A methionine on one of the helices of the bacterial small ribosomal subunit protein uS10 stands out in the site considered here. Leucines lie around it, and a loop and a strand run close by. The binder is a nanobody of 117 residues. All the structures and outcomes that follow come from computation, and none from measurement.

Target sequence: MATQKIRIRLKAYDSKLLDQSAGEIVETAKRTGAKVAGPIPLPTRINKFTVLRSPHVDKKSREQFEIRTHKRLLDILEPTQQTLDALMKLDLSAGVDVEIKS

Starting nanobody: EVQLVESGGGLVQTGGSLRLSCTASGSISIFNIMGWYRQVPGTQYELVAGILRSGSALYEDSVKGRFTISRDNAKNTLYLQMNSLKPEDTGMYYCAGRRGRPLGISWGQGTQVTVSS

Residues are numbered sequentially along each chain, without an antibody numbering scheme. At the start, the target's Met88 is touched by the binder's Ile33 (CDR1), Tyr37 (framework), and Arg98 and Ile105 (CDR3). Binder Leu47 and Leu58 lie against the same helix, near target Gln81 and Leu84. Each step makes one replacement in the binder and compares it with the parent, the best design so far.

The first step changes Arg98 to Lys in CDR3. The arginine rests on target Met88 and hydrogen bonds to the backbone of Leu87, Met88 and Leu90. Predicted affinity is higher, and the variant becomes the parent. Lysine keeps these contacts except the bond to Leu87, while binder Leu52 reaches target Ser102. Its compact charged tip may fit the backbone carbonyls at the end of the helix more easily than a broad guanidinium group.

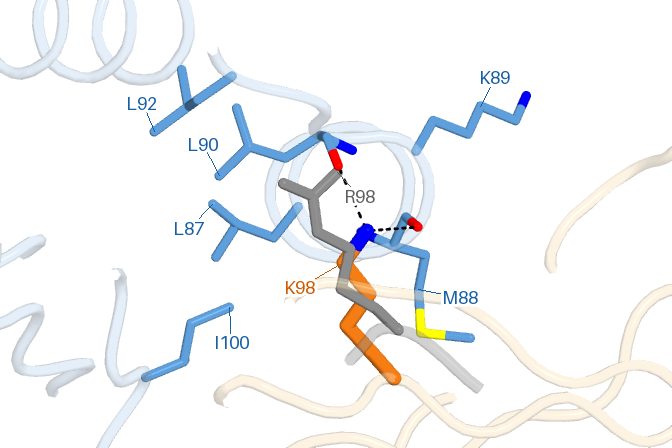
Arg98 to Lys, with the old side chain in gray, the new one in orange and target residues, including Leu87, Met88 and Leu90, in blue. These views use one predicted model apiece and draw its polar contacts as dashes; the text counts only contacts that most of the models share.

Next comes Gly50 to Ile in CDR2, where the glycine only grazes target Leu84. Predicted binding is greatly reduced, so glycine stays. The isoleucine reaches target Leu84 and Met88, but binder Ile33, Leu47 and Leu52 lose their contacts with target Leu84, Asp85 and Ile6, respectively. A branched side chain here probably holds the helix away from the surrounding binder residues.

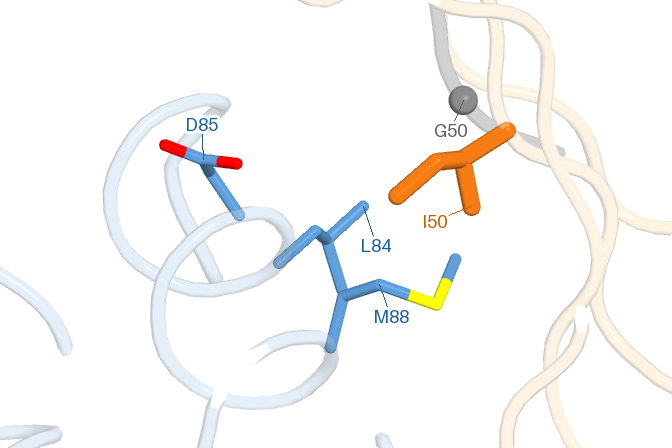
Gly50 to Ile, beside target Leu84, Asp85 and Met88.

Ile33 to Trp alters a CDR1 residue that lies against target Leu84, Leu87 and Met88. The predicted effect is strongly negative, and the parent is retained. Tryptophan keeps those partners and adds target Ile100, and new hydrogen bonds form to the backbone of target Val98, although binder Leu52 leaves target Ser102. The contacts do not explain so large a loss; the indole may simply be too bulky for the space.

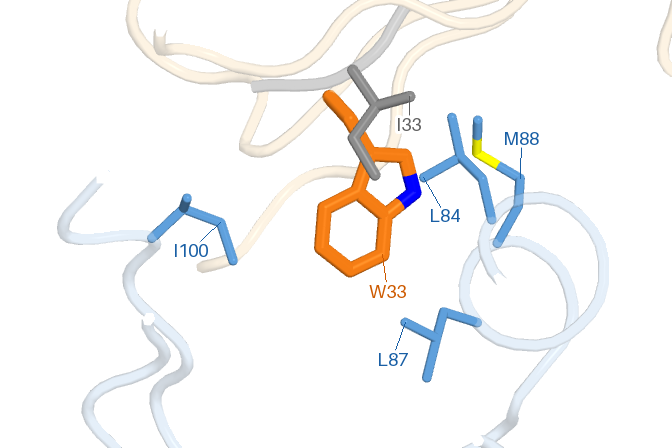
Ile33 to Trp, with target Leu84, Leu87, Met88 and Ile100.

In CDR3, Leu103 to Phe changes a side chain that touches target Leu90, Asp91, Leu92 and Val98. This replacement is expected to help and is carried forward. Phenylalanine meets the same residues, and its ring plausibly fills this largely hydrophobic patch more completely. Elsewhere, binder Asn32 gains a hydrogen bond to the backbone of target Val98 and a contact with Glu99, while binder Leu52 parts from target Ser102.

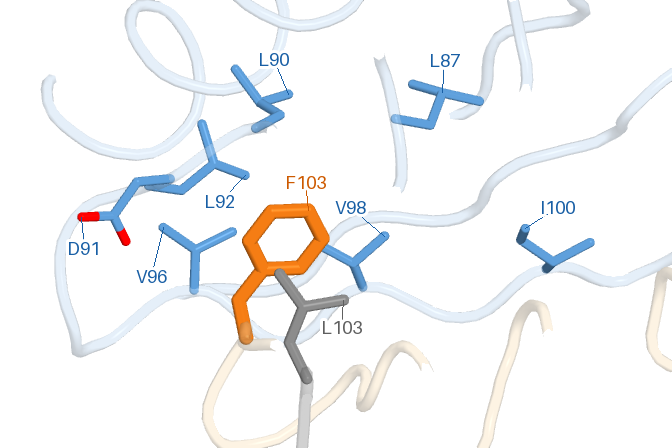
Leu103 to Phe, among target Leu90, Asp91, Leu92 and Val98.

Tyr59 to Leu tests a CDR2 residue in marginal contact with target Gln81. Predicted binding is essentially unchanged, and the parent keeps its tyrosine. Leucine is just as peripheral, which suggests that the ring contributes little to the interface.

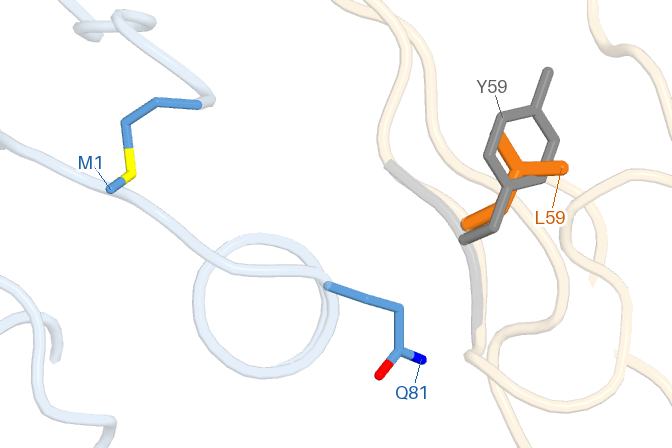
Tyr59 to Leu, near target Met1 and Gln81.

The following step is Arg101 to Leu in CDR3. The arginine lies against target Asp97 and forms a salt bridge with it. Predicted affinity is lower, so the replacement is dropped. Leucine settles among target Ile25, Leu87, Leu92, Val98 and Ile100, but the salt bridge is gone, as are the hydrogen bonds from binder Asn32 to the backbone of target Val98 and Ile100. The added hydrophobic contact apparently does not repay these polar losses.

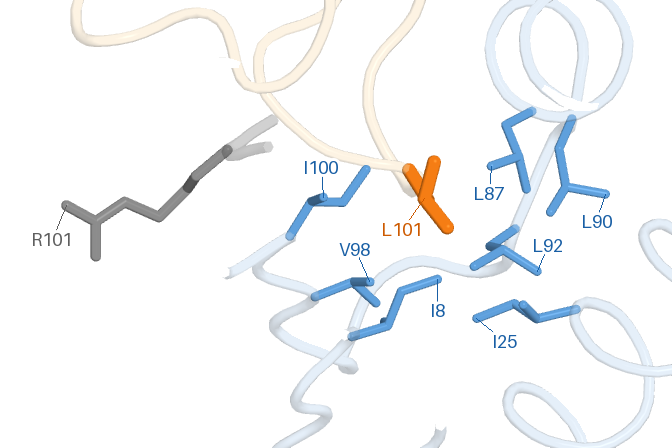
Arg101 to Leu, with the old binder laid onto the new pose, near target Ile25, Leu87, Leu92, Val98 and Ile100.

Phe103 to Met returns to the side chain that covers target Leu90, Asp91, Leu92 and Val98. The replacement is expected to hurt, and phenylalanine remains. Methionine touches the same residues, but binder Arg53 and Gly100 lose hydrogen bonds to the backbone of target Ile100 and Val98, respectively. Since both leucine and methionine trail phenylalanine, a rigid, flat ring probably seats this loop better than an aliphatic chain.

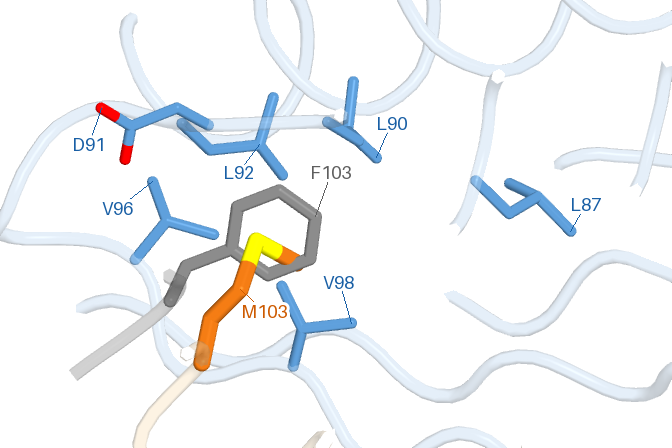
Phe103 to Met, with target Leu90, Asp91, Leu92 and Val98.

Gly104 to Tyr adds a side chain at the adjacent CDR3 position, which has no stable contact with the target. Predicted binding is improved, and this design is the new parent. The tyrosine takes over from binder Phe103 in packing against target Asp91. Binder Lys98 now forms a salt bridge with that aspartate, and binder Pro102 touches target Ala94. The gain may come both from the ring itself and from a loop that positions its other residues better.

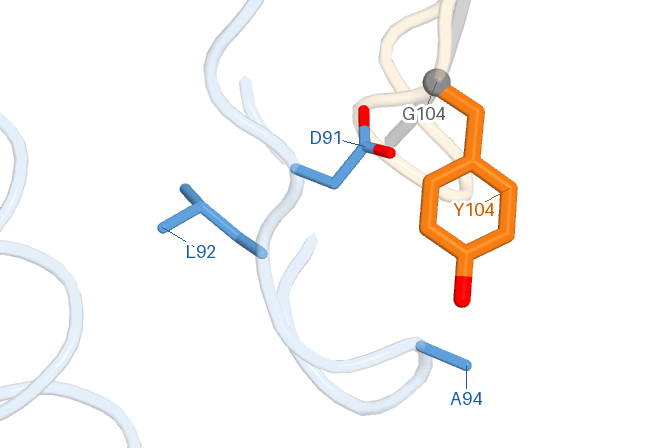
Gly104 to Tyr, beside target Asp91, Leu92 and Ala94.

Lys98 to Met exchanges a charged side chain for a neutral one of similar length. The lysine touches target Met88, bonds to the backbone of Met88 and Leu90, and pairs with Asp91. Predicted affinity is much lower, and lysine is kept. Methionine makes only packing contacts, with target Leu87, Met88 and Ile100; the binder shifts, and its Asn32 loses hold of target Val98 and Glu99. A positive hydrogen bond donor, which arginine and lysine both supply, seems to anchor the pose.

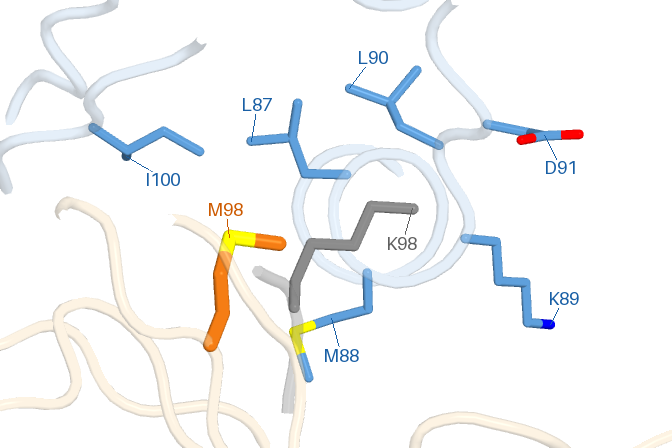
Lys98 to Met, near target Leu87, Met88, Leu90, Asp91 and Ile100.

In CDR2, Leu58 to Val shortens a residue that spans target Gln4, Pro79, Thr80, Gln81 and Leu84. The predicted effect is about neutral, and the parent stands. Valine gives up Gln4 and Pro79 but holds the rest, so the outer contacts appear to be dispensable.

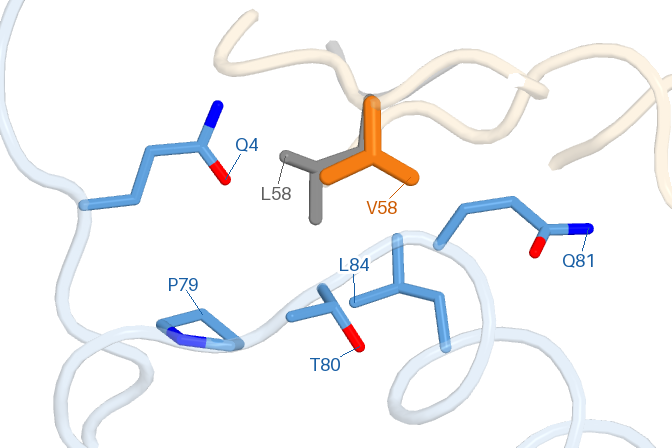
Leu58 to Val, with target Gln4, Pro79, Thr80, Gln81 and Leu84.

Arg53 to Tyr, also in CDR2, replaces a side chain that just brushes target Glu99 and Ile100. Predicted affinity hardly moves, and arginine stays. The tyrosine lies against target Lys101, presumably too near the rim of the interface to add much.

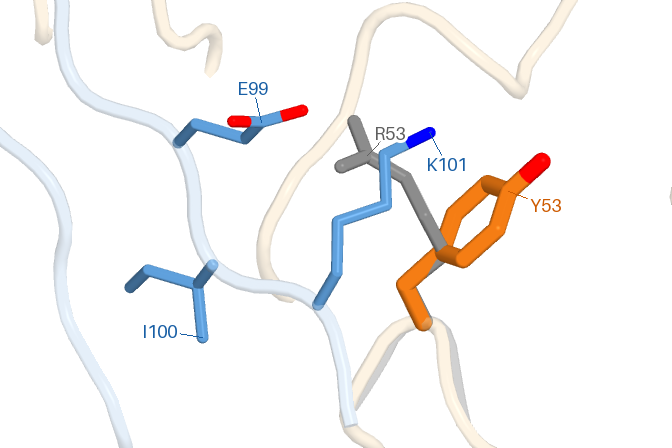
Arg53 to Tyr, beside target Glu99, Ile100 and Lys101.

Asn32 to Arg changes a CDR1 residue that hydrogen bonds to the backbone of target Val98 and Ile100 and touches Glu99 and Ile100. The replacement is expected neither to help nor to hurt appreciably, and it is not adopted. Arginine forms salt bridges with target Asp97 and Glu99, and binder Arg53 also pairs with Glu99, but the bond to the Ile100 backbone disappears. Surface salt bridges compete with water, so they may only offset that loss.

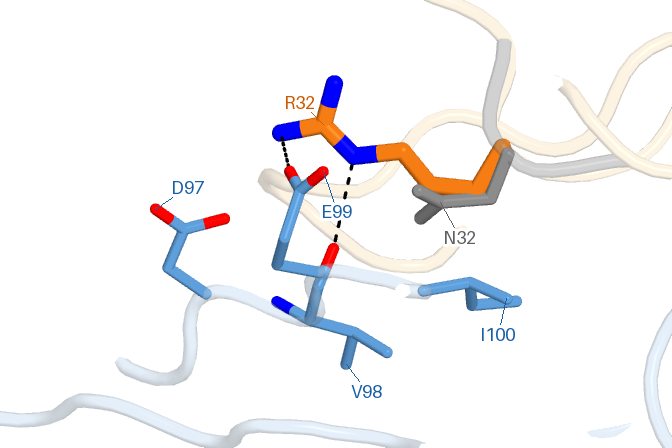
Asn32 to Arg, along target Asp97, Val98, Glu99 and Ile100.

The next replacement is Leu52 to Tyr, at a CDR2 position that rests on target Ile6. Predicted binding is sharply reduced, and the parent is unaltered. The variant cannot be placed reliably on the target, so its contacts are unknown. One possibility is that a long ring with a polar tip does not fit where leucine does.

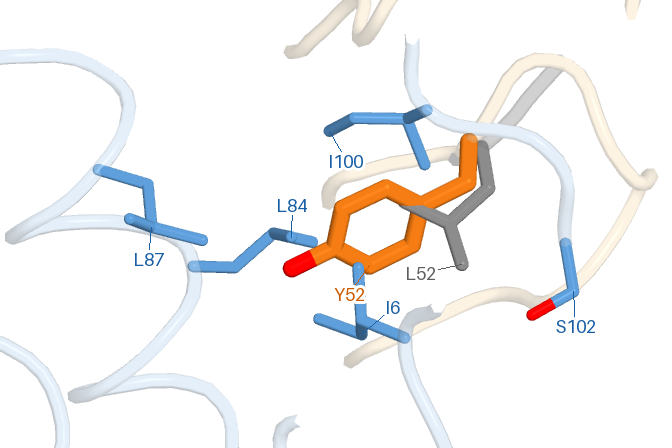
Leu52 to Tyr, with the variant laid onto the earlier design's pose, near target Ile6, Leu84, Leu87, Ile100 and Ser102.

Lys98 to Tyr puts an aromatic residue in place of the lysine that engages target Met88, Leu90 and Asp91. The predicted effect is severely negative, so lysine again remains. No dependable binding geometry emerges. Tyrosine can donate a hydrogen bond, but it is bulky and, like methionine, uncharged, which fits the inference that this position needs a flexible cation.

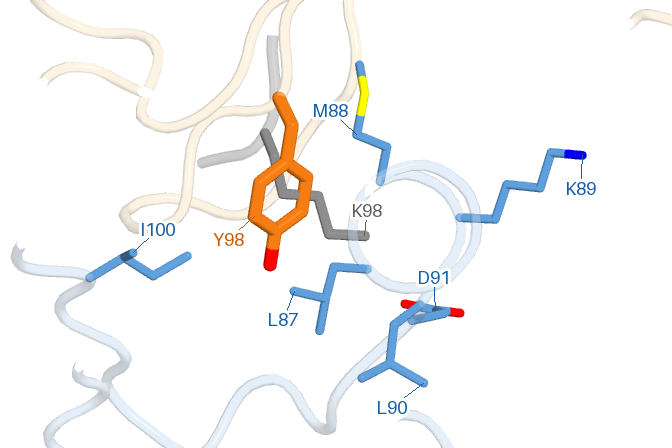
Lys98 to Tyr, with target Leu87, Met88, Leu90 and Asp91.

Ile51 to Thr makes a CDR2 residue smaller and more polar; the isoleucine has only a glancing contact with target Leu84. Predicted binding is about the same, and isoleucine is retained. Threonine is equally remote, although binder Leu52 regains target Ser102. This side chain probably has little direct part in recognition.

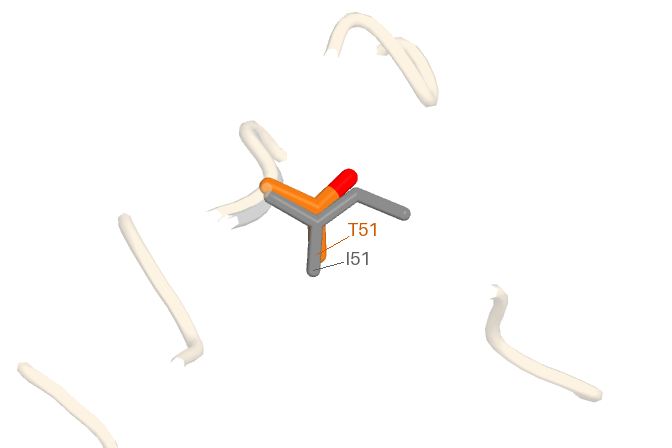
Ile51 to Thr, with no target residue close enough to be drawn.

Tyr104 to His changes the CDR3 ring that lies on target Asp91. Predicted affinity is similar, and the parent keeps tyrosine. Histidine preserves the contact, and both it and binder Phe103 form hydrogen bonds to the backbone of target Leu92. Either ring seems to serve, with no evident return from the extra bonds.

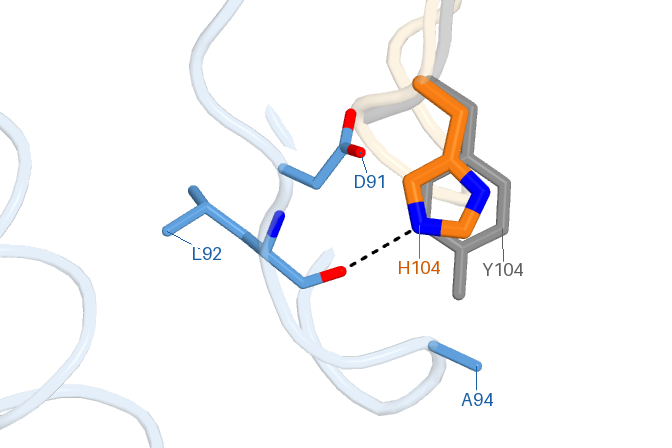
Tyr104 to His, beside target Asp91, Leu92 and Ala94.

Ala57 to Trp enlarges a CDR2 residue whose backbone hydrogen bonds to target Gln4. The predicted effect is positive, and the variant becomes the parent. Tryptophan packs against target Met1 and Ala2, and its backbone pairs with those of Met1 and Thr3. Binder Ser56 bonds to target Thr3, which binder Leu52 also touches. The indole probably gives the target's N-terminus a surface to lie on, though chain ends are often mobile and this arrangement deserves caution.

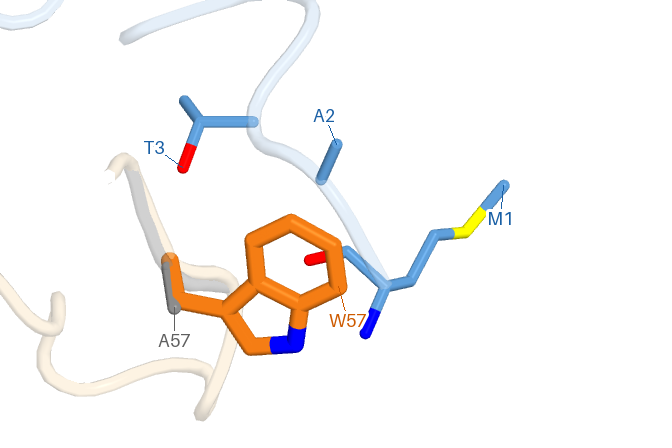
Ala57 to Trp, with target Met1, Ala2 and Thr3.

Gly97 to Pro alters the base of CDR3, where the glycine scarcely meets target Met88. The replacement is expected to hurt badly and is discarded. The modelled complex is too uncertain to supply contacts. Proline restricts the backbone and removes an amide hydrogen, so it may distort the binder and displace its neighboring Lys98.

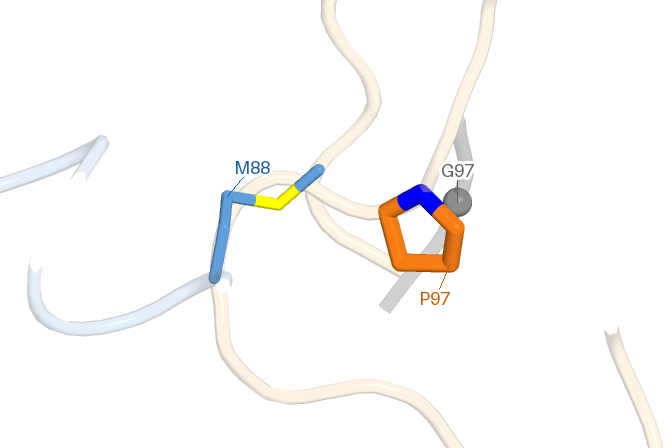
Gly97 to Pro, with the variant laid onto the earlier design's pose, near target Met88.

The best design overall combines Arg98 to Lys, Leu103 to Phe, Gly104 to Tyr and Ala57 to Trp. Its predicted affinity is much higher than that of the starting nanobody, and its interface is modelled with confidence.

Final nanobody: EVQLVESGGGLVQTGGSLRLSCTASGSISIFNIMGWYRQVPGTQYELVAGILRSGSWLYEDSVKGRFTISRDNAKNTLYLQMNSLKPEDTGMYYCAGKRGRPFYISWGQGTQVTVSS

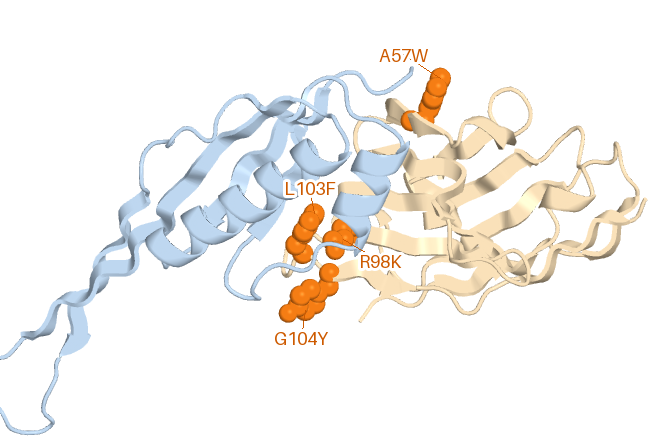
The whole final complex, with the target in pale blue, the binder in pale orange and the side chains that differ from the start as orange spheres.

For this target, the predictions favor a binder that closely surrounds the helix bearing Leu84 and Met88, using binder Ile33, Tyr37, Leu47 and Ile105. They favor a flexible positive side chain at binder position 98, with lysine ahead of arginine, to meet the target backbone at Met88 and Leu90 and the charge of Asp91. Binder position 103 does best with phenylalanine against target Leu90, Leu92 and Val98, and position 104 with tyrosine or histidine against target Asp91. Along the target's strand, the preferred partners are polar: arginine at binder position 101 for Asp97, and asparagine or arginine at position 32 for the backbone. Tryptophan at binder position 57 extends the interface to the target's N-terminus.

Binder positions 51, 53, 58 and 59 tolerate the replacements tried, without predicted gain. The predictions argue against added bulk at binder positions 33, 50 and 52, neutral side chains at 98, leucine at 101 and proline at 97. New contacts are not enough in themselves, particularly when they come at the cost of the existing fit against the helix or the polar anchors beside it.